The binder covers a broad surface of its target, an ABC transporter protein from Bacteroidota. This surface includes an exposed strand near the C-terminus, a glycine-containing loop that runs into an aromatic helix, and neighbouring loops with both polar and nonpolar side chains. All structures and effects on binding described here are computed predictions, not measurements.

Target sequence: MNIVLENKGVKTDYFYVPPFVLGEGEVVVLFLSNGGYFYDTEMFLKDIFCDTTKRENVIIHKKMTFVEHFKESSFRRTFYPTTVGEYLRKNANLNDPFSKKIYEIEWITSKTKMNSLAGKPRRLLCLYAALSKTKDIVFDLVGVDPKGSDFIFKMVKKAIENGGSAILLDSFPDMKEHASKYIEVEWNKDMLPPVKEFKLNLNKNN

Starting binder: MRRVEAPDEESLLDMAQEFLEEVGKDIVLEIKVYPSKSGVIEADVFLEFSPDLSEDEREEIREKYEEFADDVESDFN

Structure prediction before any mutation:
């Protein structure tokens, strides 16, 4: 088995990532279940796994690419919205079949505006663009419902089974049964600040 | 449920109030705001319907709810 990444354990004040090895053809799921620090933890870990930040306990044998979410300014969204075709020209290898897979969704064309995409189609586009360039990815499924998440997970697993690798940074527990390796981040709950809750309706809120 | 990112709690709650006013029906948004050290917030937004709403009304509201959640993320991003 060719090793892509070796994690001997990452410990911070807030959490601990137990050891794991990522091999070629494997999808490792890191379950960040607490939600409370999901974004900060995701950003911290993707920088380590994508070799942007060095960590002595993490040995990188092959560079991985984090699959970004699409973002644009409110001004651009209002006046010059990015189209699917424009996104792919900037972010994909147009010679690779993955750069065209989003068009299998019948209502999507190269002129479709990115801001009209949500959930599964929006995340798929970013993943297809990344997979057109590399088969070694770190990604999340934020904004995707459970059925869409199942579809995307199976697509990624298929895309990398013959020579790629993936790390899913996940907040849903339903991937455990399908992962090559399933790693639960251990939280130091005493260090986590409390969650705020709000209940809003048309009358007086809170 | 939708998980969203927002620049701050006040912006998220303001957008949620606008959504409630746009819908104009008997619904509830439950919002759990998670702490963050990066200056962005994460939140889970849960939509609850009054029992009196018809299935057609619920479907229309779900579509607006998904749009609202996307707008929260698009305006932040």
């Amino acid at each position: 088995m060719n090793i892509v990444l070796e994690n001997k354990g990452v410990k911070t004040d807030y959490f601990y990532v137990p050891p794991f090895v990522l091999g070629e053809g494997e999808v490792v799921v890191l379950f960040l279940s607490n939600g409370g620090y999901f974004y900060d933890t995701e950003m911290f870990l993707k920088d380590i796994f994508c070799d942007t930040t060095k960590r002595e306990n993490v040995i990188i044998h092959k560079k991985m690419t984090f699959v970004e979410h699409f973002k644009e300014s409110s001004f651009r969204r209002t006046f010059y919205p990015t189209t699917v075709g424009e996104y792919l020209r900037k972010n994909a290898n147009l010679n690779d079949p993955f750069s065209k897979k989003i068009y299998e969704i019948e209502w999507i064309t190269s002129k479709t505006k990115m801001n009209s995409l949500a959930g599964k189609p929006r995340r798929l586009l970013c993943l297809y663009a990344a997979l057109s360039k590399t088969k070694d990815i770190v990604f999340d499924l934020v904004g995707v419902d459970p059925k869409g998440s199942d579809f995307i997970f199976k697509m990624v697993k298929k895309a990398i089974e013959n020579g790629g690798s993936a790390i899913l940074l996940d907040s849903f527990p339903d991937m455990k049964e399908h992962a090559s390796k399933y790693i639960e981040v251990e939280w130091n709950k005493d260090m986590l600040p409390p969650v705020k809750e709000f209940k809003l309706n048309l009358n007086k809120n809170n | 449920m939708r998980r969203v990112e927002a620049p701050d709690e006040e912006s998220l709650l303001d957008m949620a109030q606008e959504f409630l006013e746009e819908v104009g029906k008997d619904i509830v948004l439950e919002i759990k705001v998670y702490p963050s050290k990066s200056g962005v917030i994460e939140a889970d937004v849960f939509l609850e319907f009054s029992p009196d709403l018809s299935e057609d009304e619920r479907e229309e509201i779900r579509e607006k709810y998904e749009e609202f959640a996307d707008d929260v993320e698009s305006d932040f991003n």

The binder's second strand pairs with the target's exposed strand: binder Leu29, Ile31 and Val33 make backbone hydrogen bonds to target Leu200, Phe198 and Lys196. The binder loop that follows lies against target Tyr39 and Asp40. Each mutant is built on, and compared with, the best design so far, called the baseline.

Problem: What does N77Y, at the binder's C-terminus, do?

Solution: Predicted affinity is about the same, and the baseline stays. Asn77 only grazes target Phe70, Lys71 and Glu72, whereas tyrosine rests against His69 and Lys71. Binder Tyr34 meanwhile loses contact with target Gly35, and the added packing brings no net benefit.

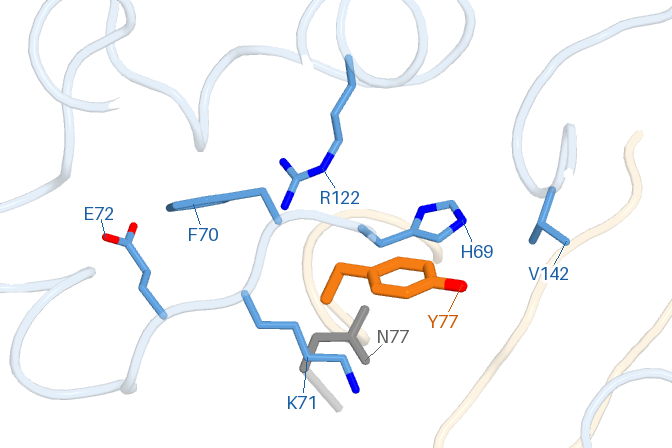
N77Y, with the old side chain in gray, the new one in orange, and target residues including His69 and Lys71 in blue. These views use one predicted model apiece and draw its polar contacts as dashes; the text counts only contacts that most of the models share.

Problem: How does E5Y, in the binder's first strand, fare?

Solution: The modelled interface improves, and this mutant becomes the baseline. Both side chains lie against target Tyr39. Nearby, binder Glu42 trades its packing against Tyr39 for a hydrogen bond to the backbone of target Phe38. This aromatic patch may prefer a larger side chain without a negative charge.

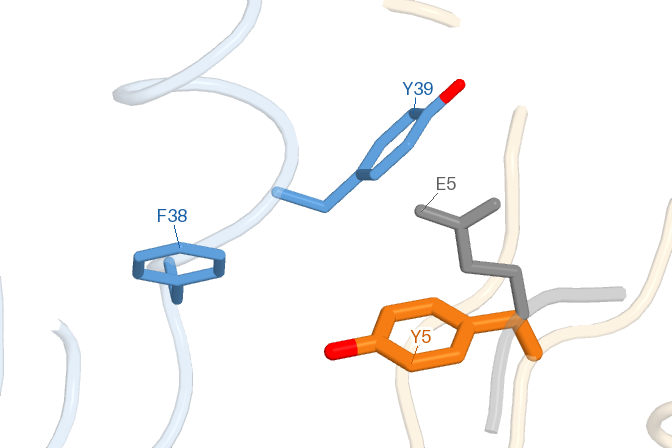
E5Y beside target Phe38 and Tyr39.

Problem: What follows from K37E, a charge reversal in the loop after the binder's second strand?

Solution: Predicted affinity rises, so Glu37 is carried forward with Tyr5. The backbone hydrogen bond to target Asp40 persists, while the lysine's contact with target Tyr14 disappears. These contacts do not explain the gain.

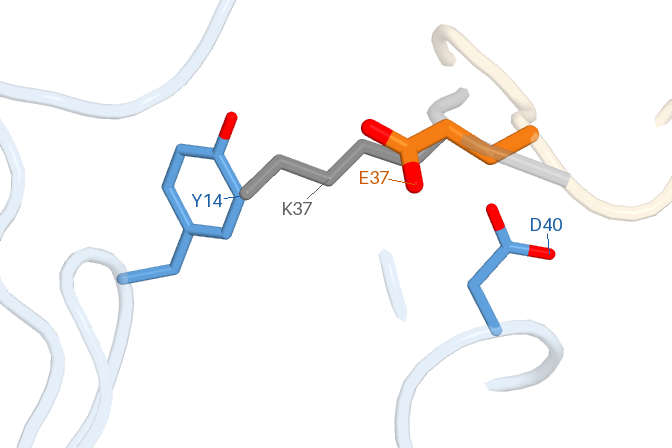
K37E with target Tyr14 and Asp40.

Problem: What is the effect of R3P in the binder's first strand?

Solution: The mutant is predicted to bind far worse and is dropped. Arg3 donates a hydrogen bond to the backbone of target Gly35, whereas proline merely brushes target Phe172. Proline also lacks a backbone NH and probably distorts the strand. New contacts from binder Arg2 to target Phe172 and binder Pro35 to target Pro194 do not compensate.

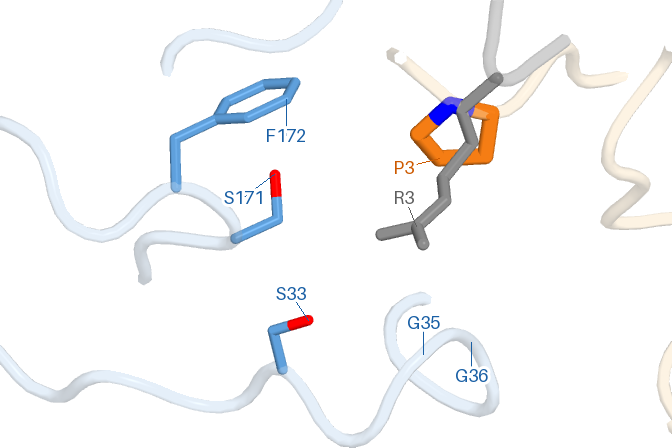
R3P near target Gly35, Ser171 and Phe172.

Problem: What happens when A16T in the binder's first helix, I31R in its second strand, and S74V and D75A in its second helix are combined?

Solution: There is a large predicted loss, and none is kept. The binder can no longer be placed reliably on the target. In the baseline, Ile31 pairs with target Phe198 and the Ser74 backbone bonds to target Arg77, while Ala16 and Asp75 hardly reach the target. A charge in the pairing strand is a plausible cause, but it is not tested alone.

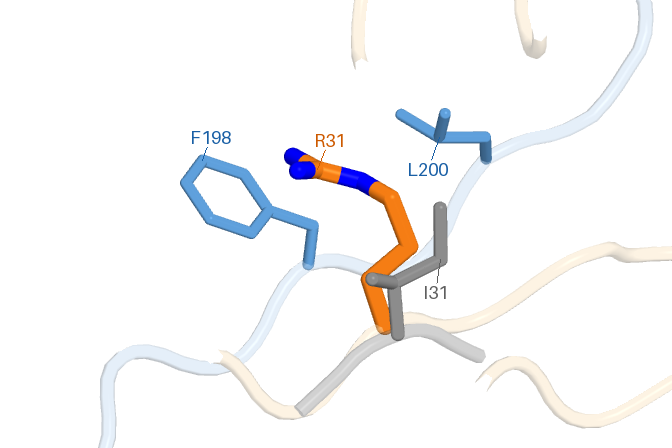
I31R laid onto the earlier design's pose, with target Phe198 and Leu200.

Problem: How does the binder respond to L29V, K32R and Y34R in its second strand, together with N77L?

Solution: Predicted affinity falls steeply, no trustworthy complex emerges, and the baseline stands. Before replacement, binder Leu29 pairs with target Leu200, Lys32 lies against Glu197, and Tyr34 touches Val195 and the stretch from Gly35 to Tyr37. Binder Asn77 bonds to target His69 and Arg122. Changing so much of the central strand may unsettle it, though no single replacement can be blamed.

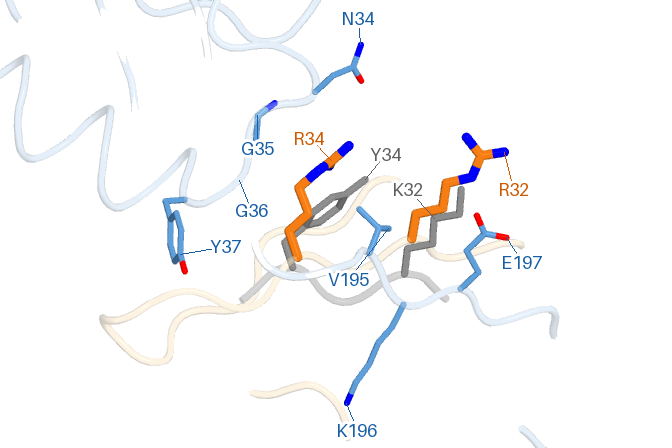
Y34R and K32R with target Gly35, Tyr37, Val195 and Glu197.

Problem: What does Y34F, which removes a hydroxyl from the binder's second strand, do?

Solution: The modelled interface deteriorates, so tyrosine stays. Phenylalanine keeps the ring's contacts with target Gly35, Gly36, Tyr37 and Val195 but loses the hydrogen bond to the Gly35 backbone. The hydroxyl therefore seems useful against this loop, where glycines leave the backbone accessible.

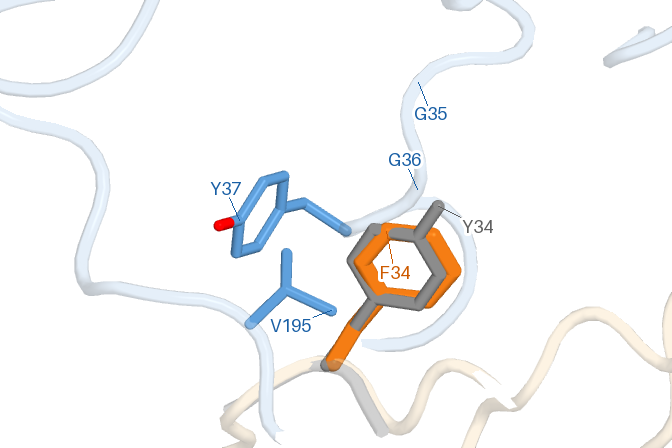
Y34F among target Gly35, Gly36, Tyr37 and Val195.

Problem: What comes of combining the binder strand replacements R3Y and Y34L with A16V in the first helix and V40Y in a loop?

Solution: The mutant underperforms badly in silico and is discarded, with no dependable bound arrangement. It removes the Arg3 and Tyr34 side chains, both of which bond to the backbone of target Gly35, and adds bulk where Val40 meets target Tyr39. Any of these could contribute, as could the change at Ala16 near target Leu200.

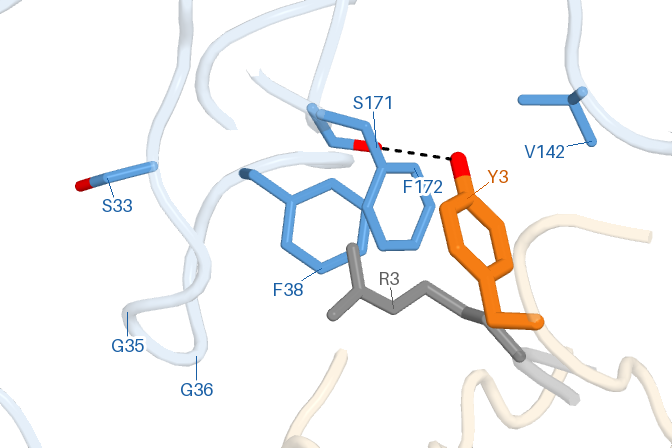
R3Y with target Gly35, Phe38, Val142 and Phe172.

Problem: How does S36R, in the loop after the binder's second strand, compare with the baseline?

Solution: It is predicted to bind far worse, and serine is retained. Ser36 only skims target Asp40 in the baseline, and arginine gains packing against target Tyr39. However, binder Glu37 and Ser38 lose their hydrogen bonds to Asp40, and binder Arg3 loses its bond to target Gly35. The bulky side chain appears to displace its neighbours.

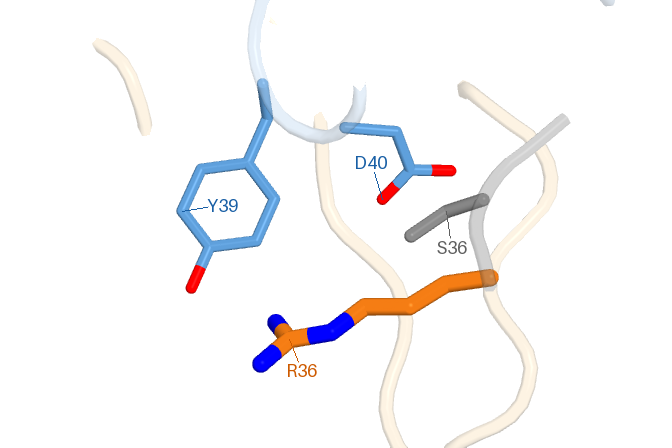
S36R beside target Tyr39 and Asp40.

Problem: What happens when N77Q lengthens the binder's terminal side chain?

Solution: The modelled interface holds about level, and the replacement is not adopted. Hydrogen bonds from binder Asn77 to target His69 and Arg122 give way to glancing contacts. As with tyrosine here, the outcome suggests that this chain end contributes little.

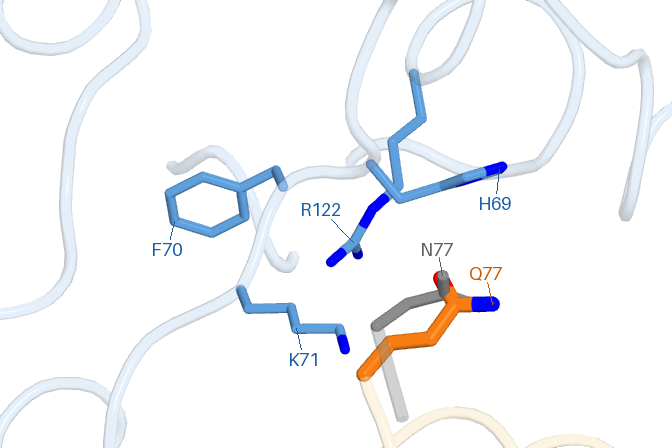
N77Q near target His69, Lys71 and Arg122.

Problem: What is the effect of K32L in the binder's second strand?

Solution: Predicted affinity hardly moves, leaving the baseline unchanged. Leucine keeps the contact with target Glu197 and adds one with Val195. The lysine's positive charge thus seems dispensable, despite its acidic neighbour.

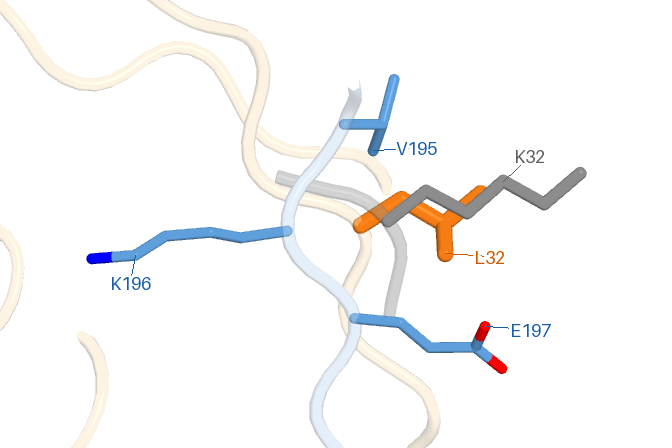
K32L alongside target Val195, Lys196 and Glu197.

Problem: How does the binder fare with M15R in its first helix, E42F and D44L in its third strand, and S74R in its second helix?

Solution: There is a large predicted gain, and all four enter the baseline. Binder Glu42 hydrogen-bonds to the backbone of target Phe38 and Tyr39; Phe42 instead nestles against Ser33, Phe38 and Val142. Binder Arg2 gains contacts with target Gly143 and Val144, and Met1 with Phe172, while Arg3 and Tyr34 give up some with the target's glycine loop.

An aromatic ring plausibly suits the nonpolar Phe38 and Val142 better than a carboxylate does, although its contribution is not isolated. The other replacements offer less explanation: Arg15 has no stable contact, Leu44 scarcely reaches target Ser33, and Arg74 sits near the similarly charged target Arg122.

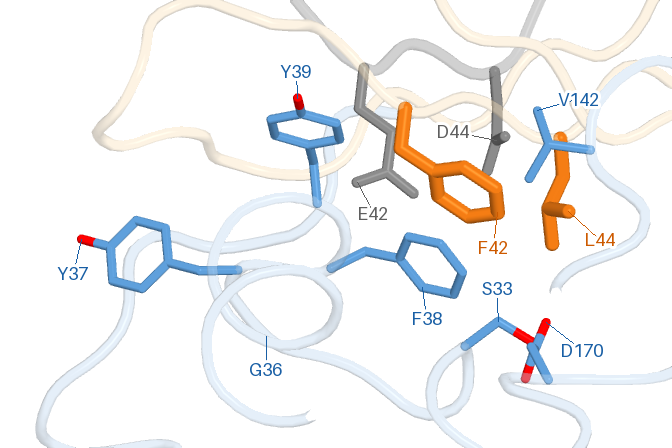
E42F and D44L with target Ser33, Phe38, Tyr39 and Val142.

Problem: What follows from E30K and F42R in the binder's strands, with R74E and N77Q toward its C-terminus?

Solution: The modelled interface deteriorates sharply, and the set is rejected. Lys30 forfeits the salt bridge from Glu30 to target Lys199. Arg42 still touches target Phe38 and bonds to Ser171, but leaves Ser33 and Val142. A salt bridge from Glu74 to target Arg77 and a hydrogen bond from Gln77 to target Arg122 do not make up the difference. The positive charges at binder positions 30 and 42 are both reasonable suspects.

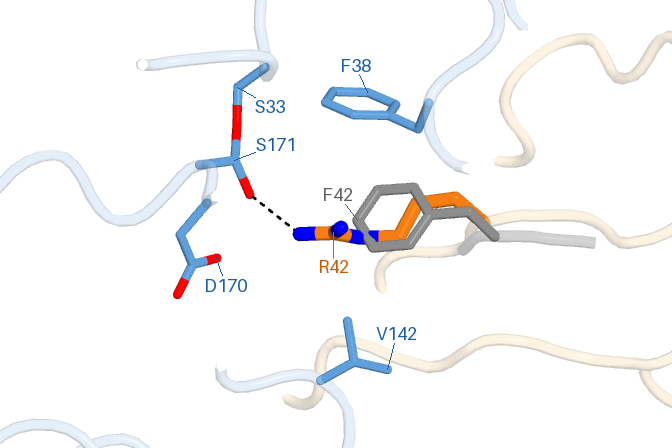
F42R with target Phe38, Val142 and Ser171.

Problem: What does Y5R do in the binder's first strand?

Solution: The mutant is predicted to bind about equally well, and Tyr5 stays. Tyrosine touches target Phe38, Tyr39, His69 and Val142 and bonds to the target's own Glu42. Arginine retains Tyr39, His69 and Val142 and bonds to His69, amid other shifts across the interface. Its long side chain may substitute for the ring, so the earlier predicted gain over glutamate need not depend on aromaticity.

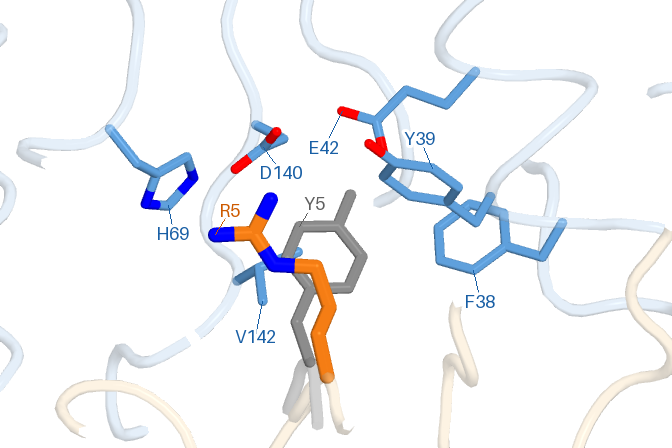
Y5R among target Phe38, Tyr39, Glu42, His69 and Val142.

Problem: What is the joint effect of Q17R and F76W in the binder's helices, V28T in its second strand, and V40P in a loop?

Solution: The mutant outperforms the baseline in silico and replaces it. Where Phe76 only brushes target Lys71, Trp76 lies against His69 and Lys71 and bonds to Lys71 through its backbone. Pro40 keeps the contact with target Tyr39, Thr28 loosens the one with Lys199, and Arg17 has no lasting partner. Binder Arg3 also gains backbone pairing with target Val144. The larger ring or a stiffer loop may help, but their effects cannot be separated.

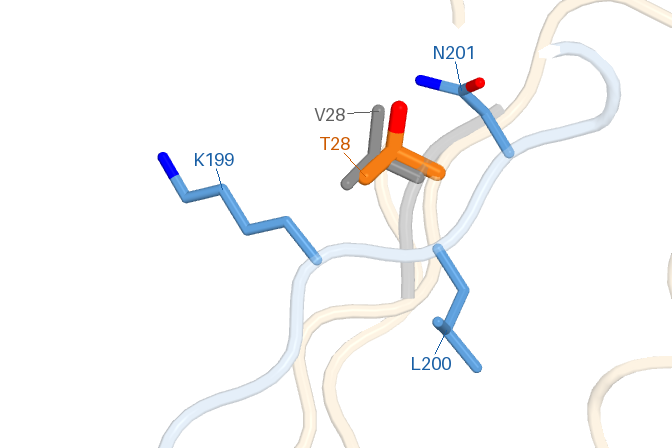
V28T near target Lys199, Leu200 and Asn201.

Problem: How does I31N, in the binder's second strand, fare?

Solution: Predicted affinity falls drastically, with no reliable docking, and Ile31 is kept. Its hydrogen bond to target Phe198 uses backbone atoms, which asparagine also has. The side chain is therefore implicated: nonpolar, branched isoleucine probably holds the strand in shape for pairing. This also fits the earlier mutant containing I31R.

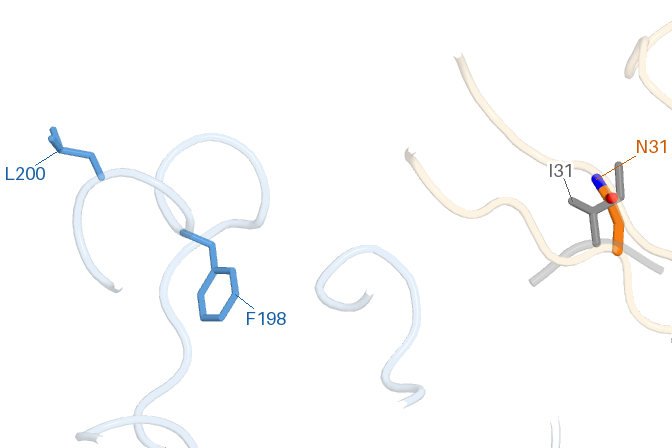
I31N beside target Phe198 and Leu200.

Problem: What happens with Y5F and I31K in the binder's strands, plus W76D and N77F at its C-terminal end?

Solution: A large predicted loss rules out the set, and the binder's placement becomes uncertain. The replacements remove the Tyr5 hydroxyl that bonds to target Glu42 and the Trp76 ring that meets target His69 and Lys71, and alter the residue beside target Arg122. Given the I31N result, losing Ile31 may be enough, though the others could contribute.

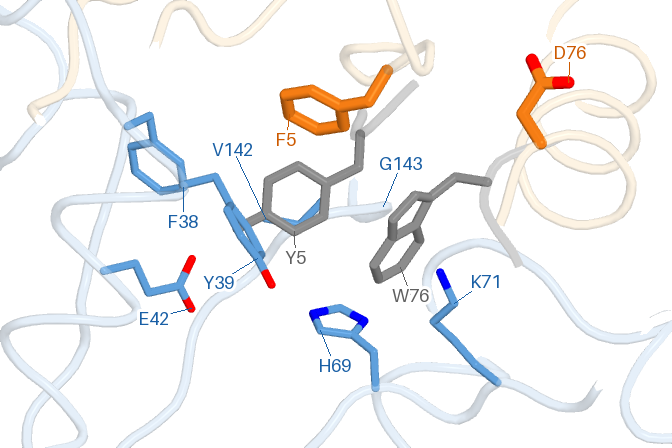
Y5F and W76D laid onto the earlier design's pose, with target Tyr39, Glu42, His69 and Lys71.

The best design overall carries E5Y, M15R, Q17R, V28T, K37E, V40P, E42F, D44L, S74R and F76W. It is predicted to bind far better than the starting binder, and its interface is modelled with confidence.

Final binder: MRRVYAPDEESLLDRAREFLEEVGKDITLEIKVYPSESGPIFALVFLEFSPDLSEDEREEIREKYEEFADDVERDWN

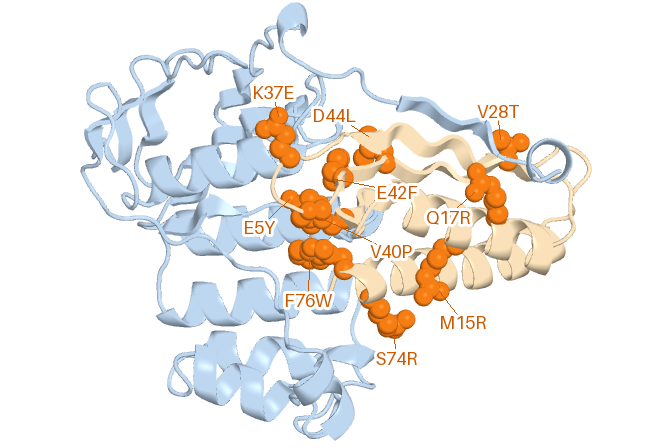
The whole final complex, with the target in pale blue, the binder in pale orange, and side chains that differ from the start as orange spheres.

Against this target, the predictions favor a binder strand whose positions 29, 31 and 33 pair with target Leu200, Phe198 and Lys196. They favor isoleucine at 31 and tyrosine at 34, whose hydroxyl can reach the backbone of the nearby target loop. In the following binder loop, a small serine at 36 is compatible with the hydrogen bonds to target Asp40, and glutamate is preferred to lysine at 37.

Around target Phe38, Tyr39 and Val142, the favored binder has a large side chain at 5, either tyrosine or arginine, and retains Arg3, which in the final model forms salt bridges with target Asp170 and Asp174. Binder Phe42, Trp76 and Glu30 also look suitable, though only combined replacements support them. Positions 32 and 77 tolerate the single replacements tried. The predictions argue against proline at 3, polar or charged residues at 31, loss of the hydroxyl at 34, arginine at 36 and, less certainly, positive charges at 30 and 42.